# Tuning a minibinder against a CarD-like domain

An arginine on one of the target's helices stood out at this site, meeting the starting binder through a hydrogen bond, a salt bridge and side-chain packing at once. The target was a CarD-like/TRCF RNAP-interacting domain-containing protein, and the binder was a helical miniprotein of 82 residues.

Target sequence: MYKVNSKVMHALHGLGTIESIEEKDILGSVSTFAVVAFDKMQVMVNLNSRNSSIRNPITQEGVDGVMDHLRNCTPELPNNHNQRHKMILELIKSGDIEKTCLVVKGLTLLSQKRDLAARDAKALEQGMRLLSEELGNAVGSAPEHLLDTLTQTCLENEKELVSA

Starting binder: MREEEIEAFARKLARVFLDKYEIPFRLARRNPGRYVLLSYRVEREIVEAFRKAFPGLEERRIQRLAEEVVEVVADEVNRRMR

Folding the sequences together gives this model.
Amino acid sequence: MYKVNSKVMHALHGLGTIESIEEKDILGSVSTFAVVAFDKMQVMVNLNSRNSSIRNPITQEGVDGVMDHLRNCTPELPNNHNQRHKMILELIKSGDIEKTCLVVKGLTLLSQKRDLAARDAKALEQGMRLLSEELGNAVGSAPEHLLDTLTQTCLENEKELVSA
Amino acid sequence: MREEEIEAFARKLARVFLDKYEIPFRLARRNPGRYVLLSYRVEREIVEAFRKAFPGLEERRIQRLAEEVVEVVADEVNRRMR
């Protein structure tokens, strides 16, 4: 159950805070909505929806599992720009942190091979912000402090191969 | 009008930030963590610039304006990297 001042994760907007919970009568049907504040905007989320766009953020106990997944996952992003963009949107929109890891790692690896197209660079930044905000909340760290660790984790096996 | 002043300020700010940050972004293009860190810094500086220039503007409006400026700067940096 969500409460005022609770932290929540939105699939696209990242870590937010519930500012209010309101009931609205829409055409004779009463629904409960959360007003969620993010740095850039507020979003109203229907809490009675079965496909809510928010979830509870991971806790500290889940951090190691996410980092292990980022380290070990093998993303395979399409070579075609439009197909890659569509897959990235689907992965991020799912709200699944492990799928966001696939986007971040896949685009981080691509960035080592060539300059990213504008859409890819924007998606990588979005994914990095999503991961750093949620993981930072879980460990009590500012997102900025996790960015280097996230990048190095994506590259861990590549550096080992090169140095060998 | 007020809107024209805001738009002129936004265009000036985009040029100033492009001049200031193009090289740092170019140097960070292979380091996603550093790129995002710069992006956080640019975003905060642009928001503060709007707050200082237009102290009566609603915060949500300032955030939207700053987002537009950040996007213009980022798009131009990416275009120039080619």

That arginine was target Arg129, and its binder partners were Ser39, Tyr40 and Glu43. In each round, a script made substitutions in the best binder so far, called the template. No experiment stands behind the structures or binding outcomes here; all are computed predictions.

## Round 1: Tyrosine in place of Ser39

Ser39, on binder helix 2, hydrogen-bonded to target Glu125 and Arg129. With tyrosine there, the modelled complex seemed far more loosely bound. The variant could not be placed reliably on the target, probably because the ring was too large for a spot suited to a small hydroxyl.

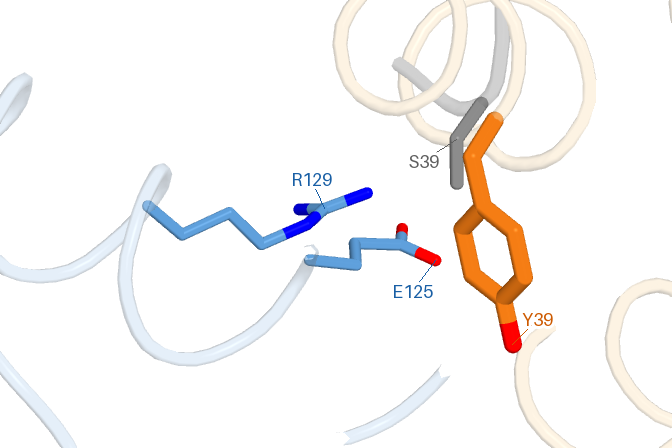
Tyrosine (orange) in place of binder Ser39 (gray), overlaid on the template's pose, with target Glu125 and Arg129 (blue). In every panel, a dashed line is a polar contact in that particular model; the text counts only contacts that most of the models share.

## Round 2: Glutamine in place of Arg60

Arg60, on binder helix 3, lay against target Met41 and Gln42 and hydrogen-bonded to the latter. Versus the template, the glutamine variant was predicted to be the weaker binder. Gln60 only grazed target Lys40, suggesting that it could not maintain contact with this strand.

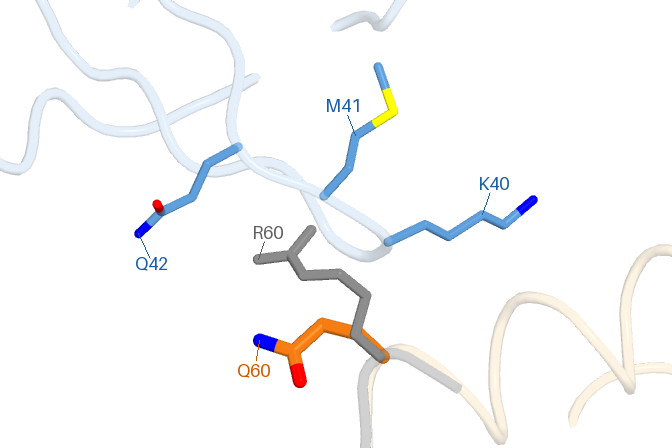
Glutamine in place of binder Arg60, with target Lys40, Met41 and Gln42.

## Round 3: Arginine in place of Asn78

Asn78, late in binder helix 3, made only glancing contact with target Ala118 and Ala121. The computed verdict on arginine was a large gain, and this variant became the template.

Arg78 rested against both alanines, whose small side chains probably left room for its long aliphatic stem. Elsewhere, binder Arg60 gained a salt bridge to target Glu19 and a hydrogen bond to the Phe38 backbone, while binder Arg30 lost its bond to the backbone of target Arg114. Some of the benefit may therefore have been indirect.

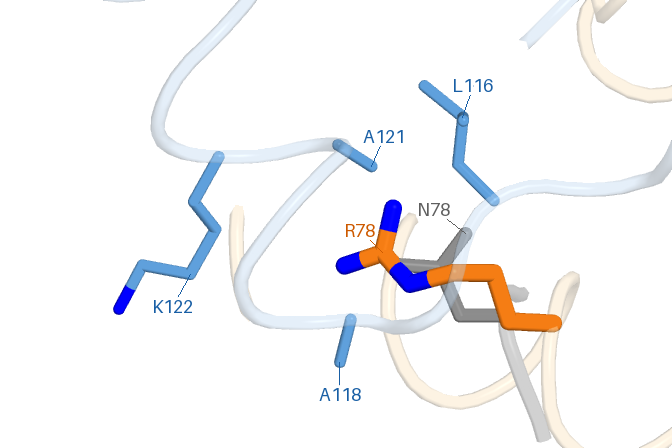
Arginine in place of binder Asn78, with target Leu116, Ala118, Ala121 and Lys122.

## Round 4: Histidine in place of Val36

Val36, on binder helix 2, nestled among target Glu125, Met128 and Leu147. The prediction was that the histidine variant might well bind far less tightly than the template. No dependable binding arrangement emerged, and a larger, polar ring likely fitted poorly into this mostly greasy patch.

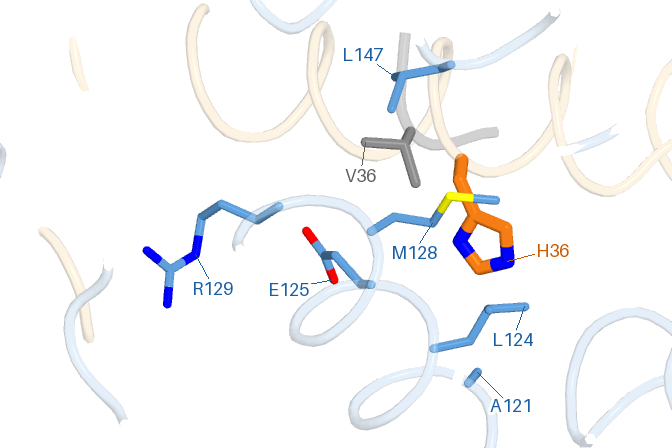
Histidine in place of binder Val36, with target residues including Glu125, Met128 and Leu147.

## Round 5: Histidine in place of Arg60

Binder Arg60 now reached target Glu19 and the Phe38 backbone while lying along Lys40, Met41 and Gln42. Checked in silico, histidine looked like a wash, so arginine stayed.

His60 hydrogen-bonded to the backbone of target Asp39 and leaned on Lys40 and Met41. Packing plus a backbone hydrogen bond apparently sufficed, even without the salt bridge.

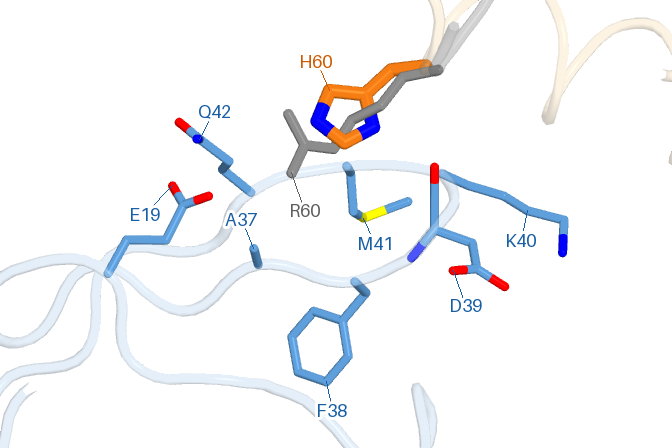
Histidine in place of binder Arg60, with target Glu19 and Ala37 through Gln42.

## Round 6: Glutamate in place of Arg60

This substitution reversed the charge of the same binder arginine, the partner of target Glu19. With glutamate, the predicted complex seemed much more loosely bound.

Glu60 merely brushed target Lys40, and binder Glu43 lost its salt bridge to that lysine. Repulsion from target Glu19 and Asp39 could explain why the acid cost more than glutamine had on the earlier template.

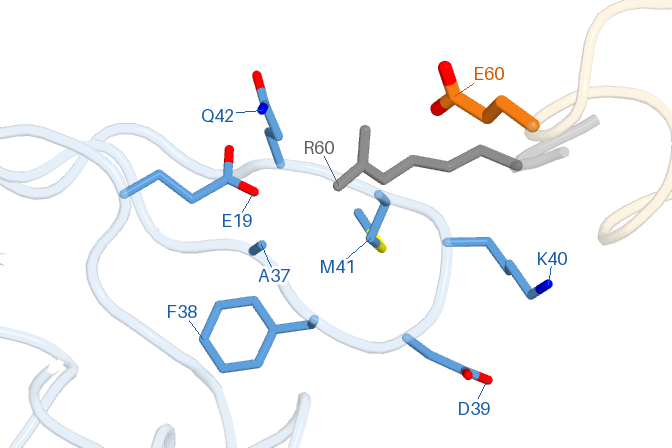
Glutamate in place of binder Arg60, with target Glu19 and Ala37 through Gln42.

## Round 7: Aspartate in place of Glu67

Glu67, on binder helix 3, rested against target Lys40. Versus the template, the aspartate variant was predicted to be about as good a binder, and it was not adopted.

Asp67 added a salt bridge to that lysine, and binder Arg30 and Pro32 also gained contacts. However, binder Ser39 lost its bond to target Arg129, binder Arg60 lost its bond to the target backbone, and binder Glu43 sat near the like-charged target Glu125. These shifts plausibly cancelled out.

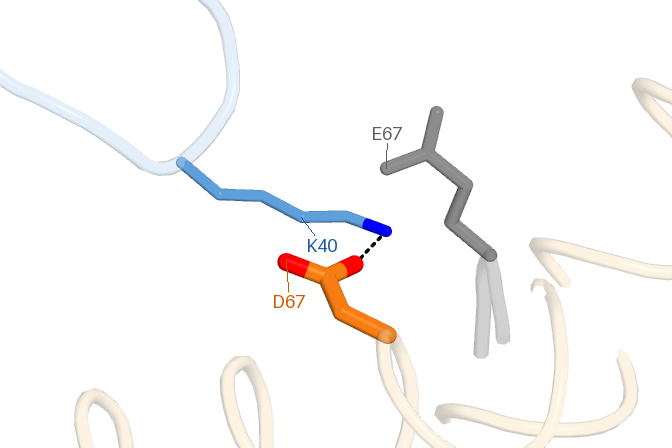
Aspartate in place of binder Glu67, with target Lys40.

## Round 8: Alanine in place of Gly33, threonine in place of Val36, phenylalanine in place of Glu71

The backbone of binder Gly33 hydrogen-bonded to target Thr151. Binder Val36 sat against target Glu125, Met128 and Leu147, and binder Glu71 paired with target Lys122. The computed verdict on the combination was a large loss.

Ala33 touched target Leu147 and Asp148 but lacked the Thr151 bond, Thr36 lost Met128, and Phe71 traded the salt bridge for contact with target Ala118 and Arg119. Binder Ser39 also lost its hydrogen bonds. Helix 2 may have been nudged out of its seat, although no single substitution could be blamed.

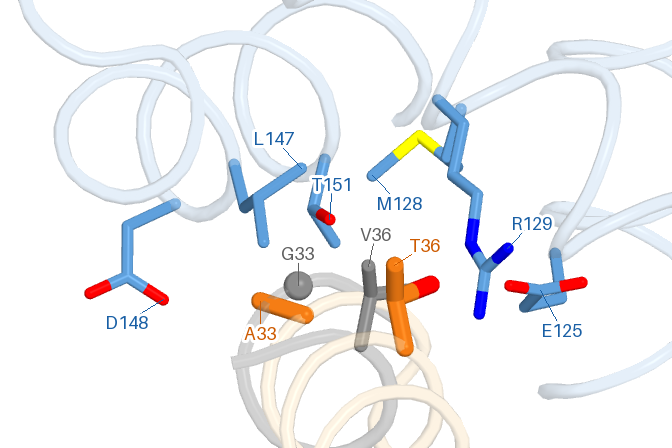
Threonine in place of binder Val36 and alanine in place of Gly33, with target residues including Met128, Leu147 and Thr151.

## Round 9: Valine in place of Pro32, isoleucine in place of Leu37, leucine in place of Tyr40

Along binder helix 2, Pro32 touched target Thr108 and Leu124. Binder Leu37 and Tyr40 both met target Glu144 and Leu147, with the tyrosine also reaching Arg129. Taken as a whole, this variant was expected to bind far less tightly than the template.

Its position on the target was uncertain, leaving no contacts to explain the result. All the replacements were hydrophobic, so greasiness alone was apparently not enough.

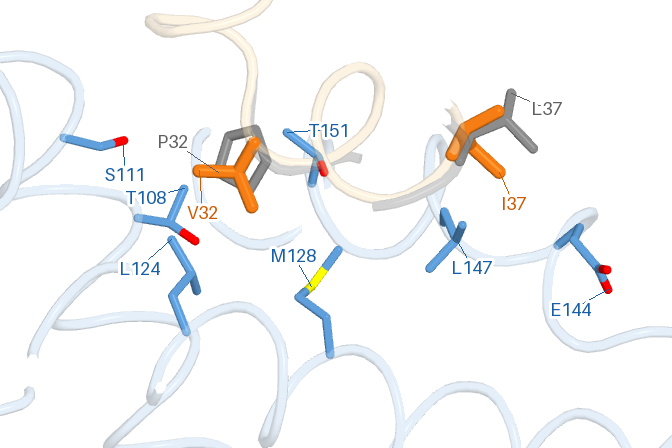
Valine in place of binder Pro32 and isoleucine in place of Leu37, overlaid on the template's pose, with target residues including Thr108, Leu124, Glu144 and Leu147.

## Round 10: Valine in place of Asn31

Asn31, in the binder loop before helix 2, only skimmed target Thr151. Checked in silico, valine looked like a major downgrade.

The variant found no reliable placement, which so slight a contact did not explain. Asparagine often caps the start of a helix, and branched valine may have distorted that turn.

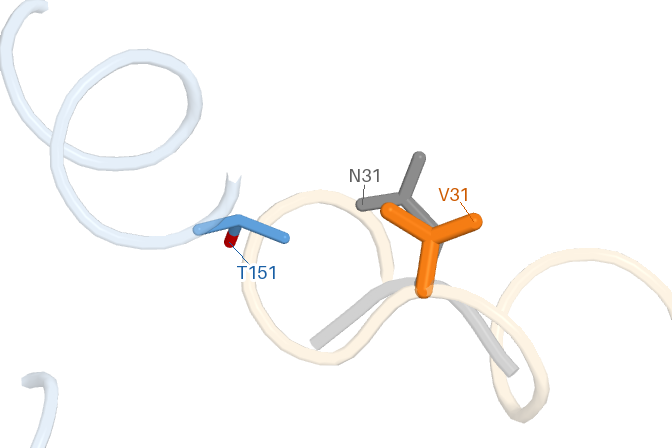
Valine in place of binder Asn31, overlaid on the template's pose, with target Thr151.

## Round 11: Phenylalanine in place of Arg30

Arg30, in the same binder loop, hydrogen-bonded to the backbones of target Ser111 and Gln112, lay against Arg114 and paired with Asp115. With phenylalanine, the modelled complex seemed far more loosely bound.

Only the hydrogen bond from the residue's own backbone to target Gln112 survived. A ring with no charge or donor groups presumably could not serve this polar end of the target helix.

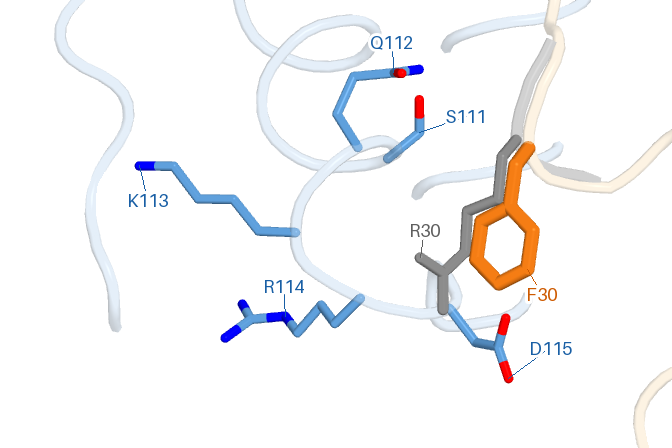
Phenylalanine in place of binder Arg30, with target Ser111 through Asp115.

## Round 12: Phenylalanine in place of Gly33

Binder Gly33 came close enough to target Thr151 to bond through its backbone. Versus the template, the phenylalanine variant was predicted to be much the weaker binder. No trustworthy complex emerged, probably because the helices approached too closely to admit a ring.

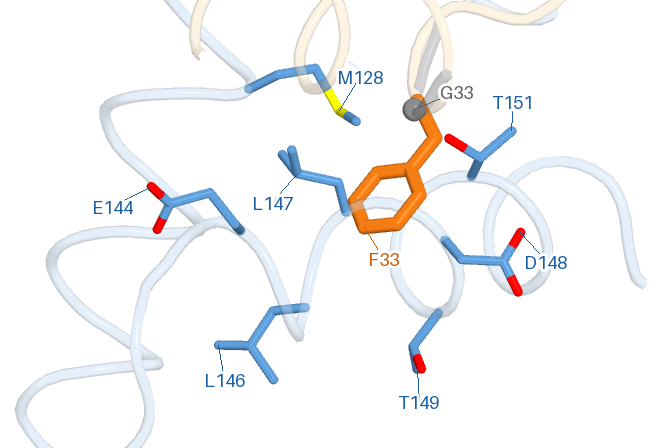
Phenylalanine in place of binder Gly33, overlaid on the template's pose, with target residues including Leu147, Asp148 and Thr151.

## Round 13: Alanine in place of Pro24, arginine in place of Leu37, lysine in place of Gln63

Pro24, on binder helix 1, had no lasting target contact. Binder Leu37 touched target Glu144 and Leu147, and Gln63, on binder helix 3, touched target Asp39 and Lys40. The computed verdict was a gain, and all three substitutions entered the template.

Arg37 formed a salt bridge with target Asp148, and Lys63 formed one with target Asp39, while Ala24 stayed out of the interface. Charge pairing was the likely benefit, but no substitution was tested separately.

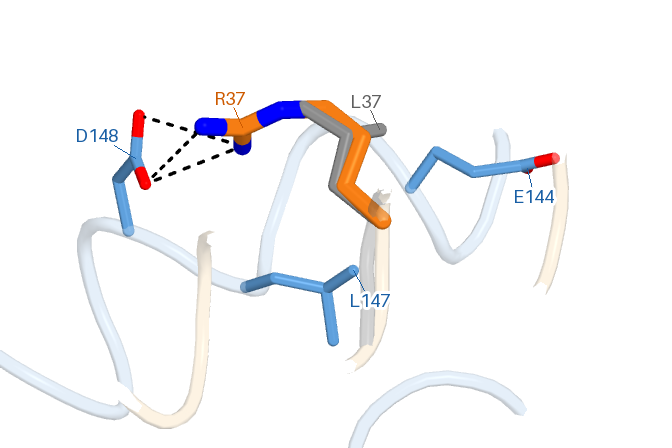
Arginine in place of binder Leu37, with target Glu144, Leu147 and Asp148.

## Round 14: Aspartate in place of Glu67

In the updated template, binder Glu67 still leaned on target Lys40. Taken alone, aspartate was predicted to give about equally tight binding, so glutamate stayed. Asp67 again added a salt bridge to the lysine, whose value may have been offset by the cost of shedding water.

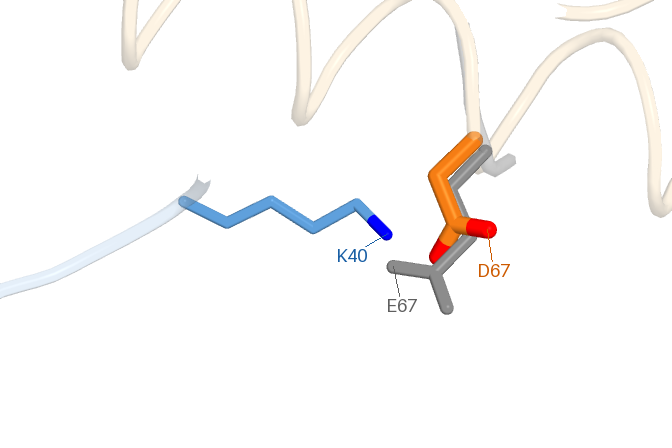
Aspartate in place of binder Glu67, beside target Lys40.

## Round 15: Arginine in place of Ser39, aspartate in place of Arg60, serine in place of Asp75

Binder Ser39 bonded to target Glu125 and Arg129, and binder Arg60 held target Glu19 and the stretch around Met41. Asp75, on binder helix 3, paired with target Lys122. Checked in silico, the trio looked like a severe downgrade.

Arg39 retained only packing against target Glu125, Asp60 only against target Lys40, and Ser75 had no persistent contact. The loss echoed earlier results for bulk at 39 and an acid at 60, though the individual costs could not be separated.

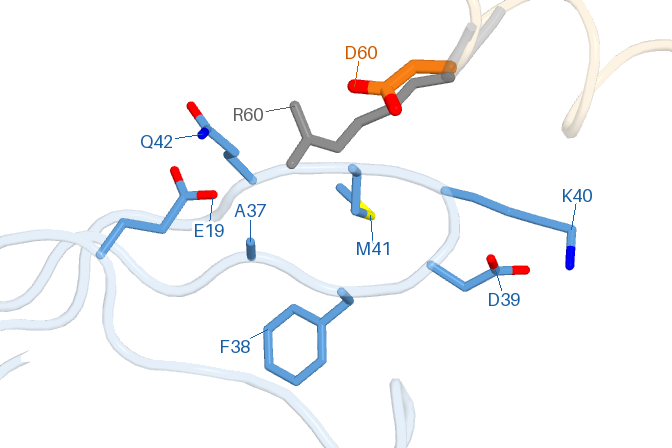
Aspartate in place of binder Arg60, with target Glu19 and Ala37 through Gln42.

## Round 16: Methionine in place of Tyr40

Binder Tyr40 lay against target Arg129, Glu144 and Leu147. With methionine, the modelled complex seemed more tightly bound, and the substitution was kept.

Met40 had the same neighbours, and binder Ser39 lost its bond to target Arg129, so the contacts did not explain the gain. A flexible chain may simply have fitted better than a rigid ring.

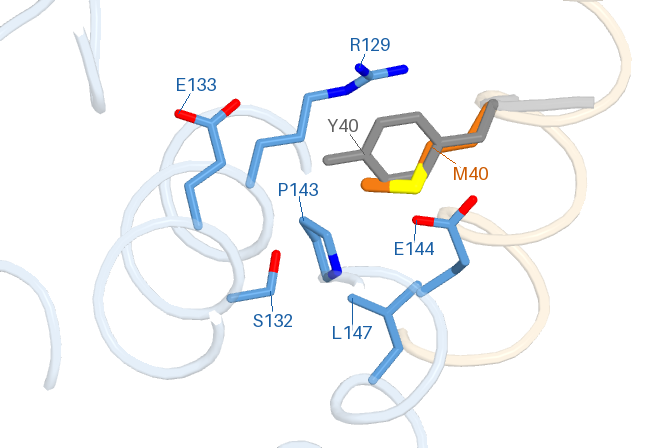
Methionine in place of binder Tyr40, with target residues including Arg129, Glu144 and Leu147.

## What this target wanted from a binder

The best design came from round 16 and carried Ala24, Arg37, Met40, Lys63 and Arg78. It was predicted to bind far better than the start, with a confidently modelled interface.

Final binder: MREEEIEAFARKLARVFLDKYEIAFRLARRNPGRYVRLSMRVEREIVEAFRKAFPGLEERRIKRLAEEVVEVVADEVRRRMR

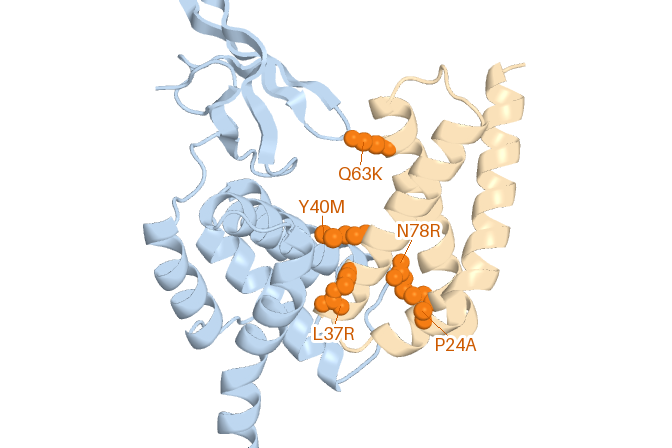
The final complex, with the target pale blue, the binder pale orange and side chains that differ from the start as orange spheres.

The predictions favored a closely fitted binder helix 2. That meant tiny Gly33 at target Thr151, compact hydrophobic Val36 at target Met128, small polar Ser39 at target Glu125 and flexible Met40 beside target Arg129 and Leu147. They also favored keeping Asn31 in the binder's preceding loop.

Around that core, they favored long, basic binder side chains: Arg30 at target Asp115, Arg78 over target Ala118 and, tested only as a group with Ala24, Arg37 and Lys63 facing target Asp148 and Asp39. Binder position 60 did best with arginine or histidine, which both packed and bonded to the target backbone, while either acid served at 67.

The binder changes to avoid, by these predictions, were rings at 30, 33, 36 or 39, valine at 31, and glutamine or especially an acid at 60.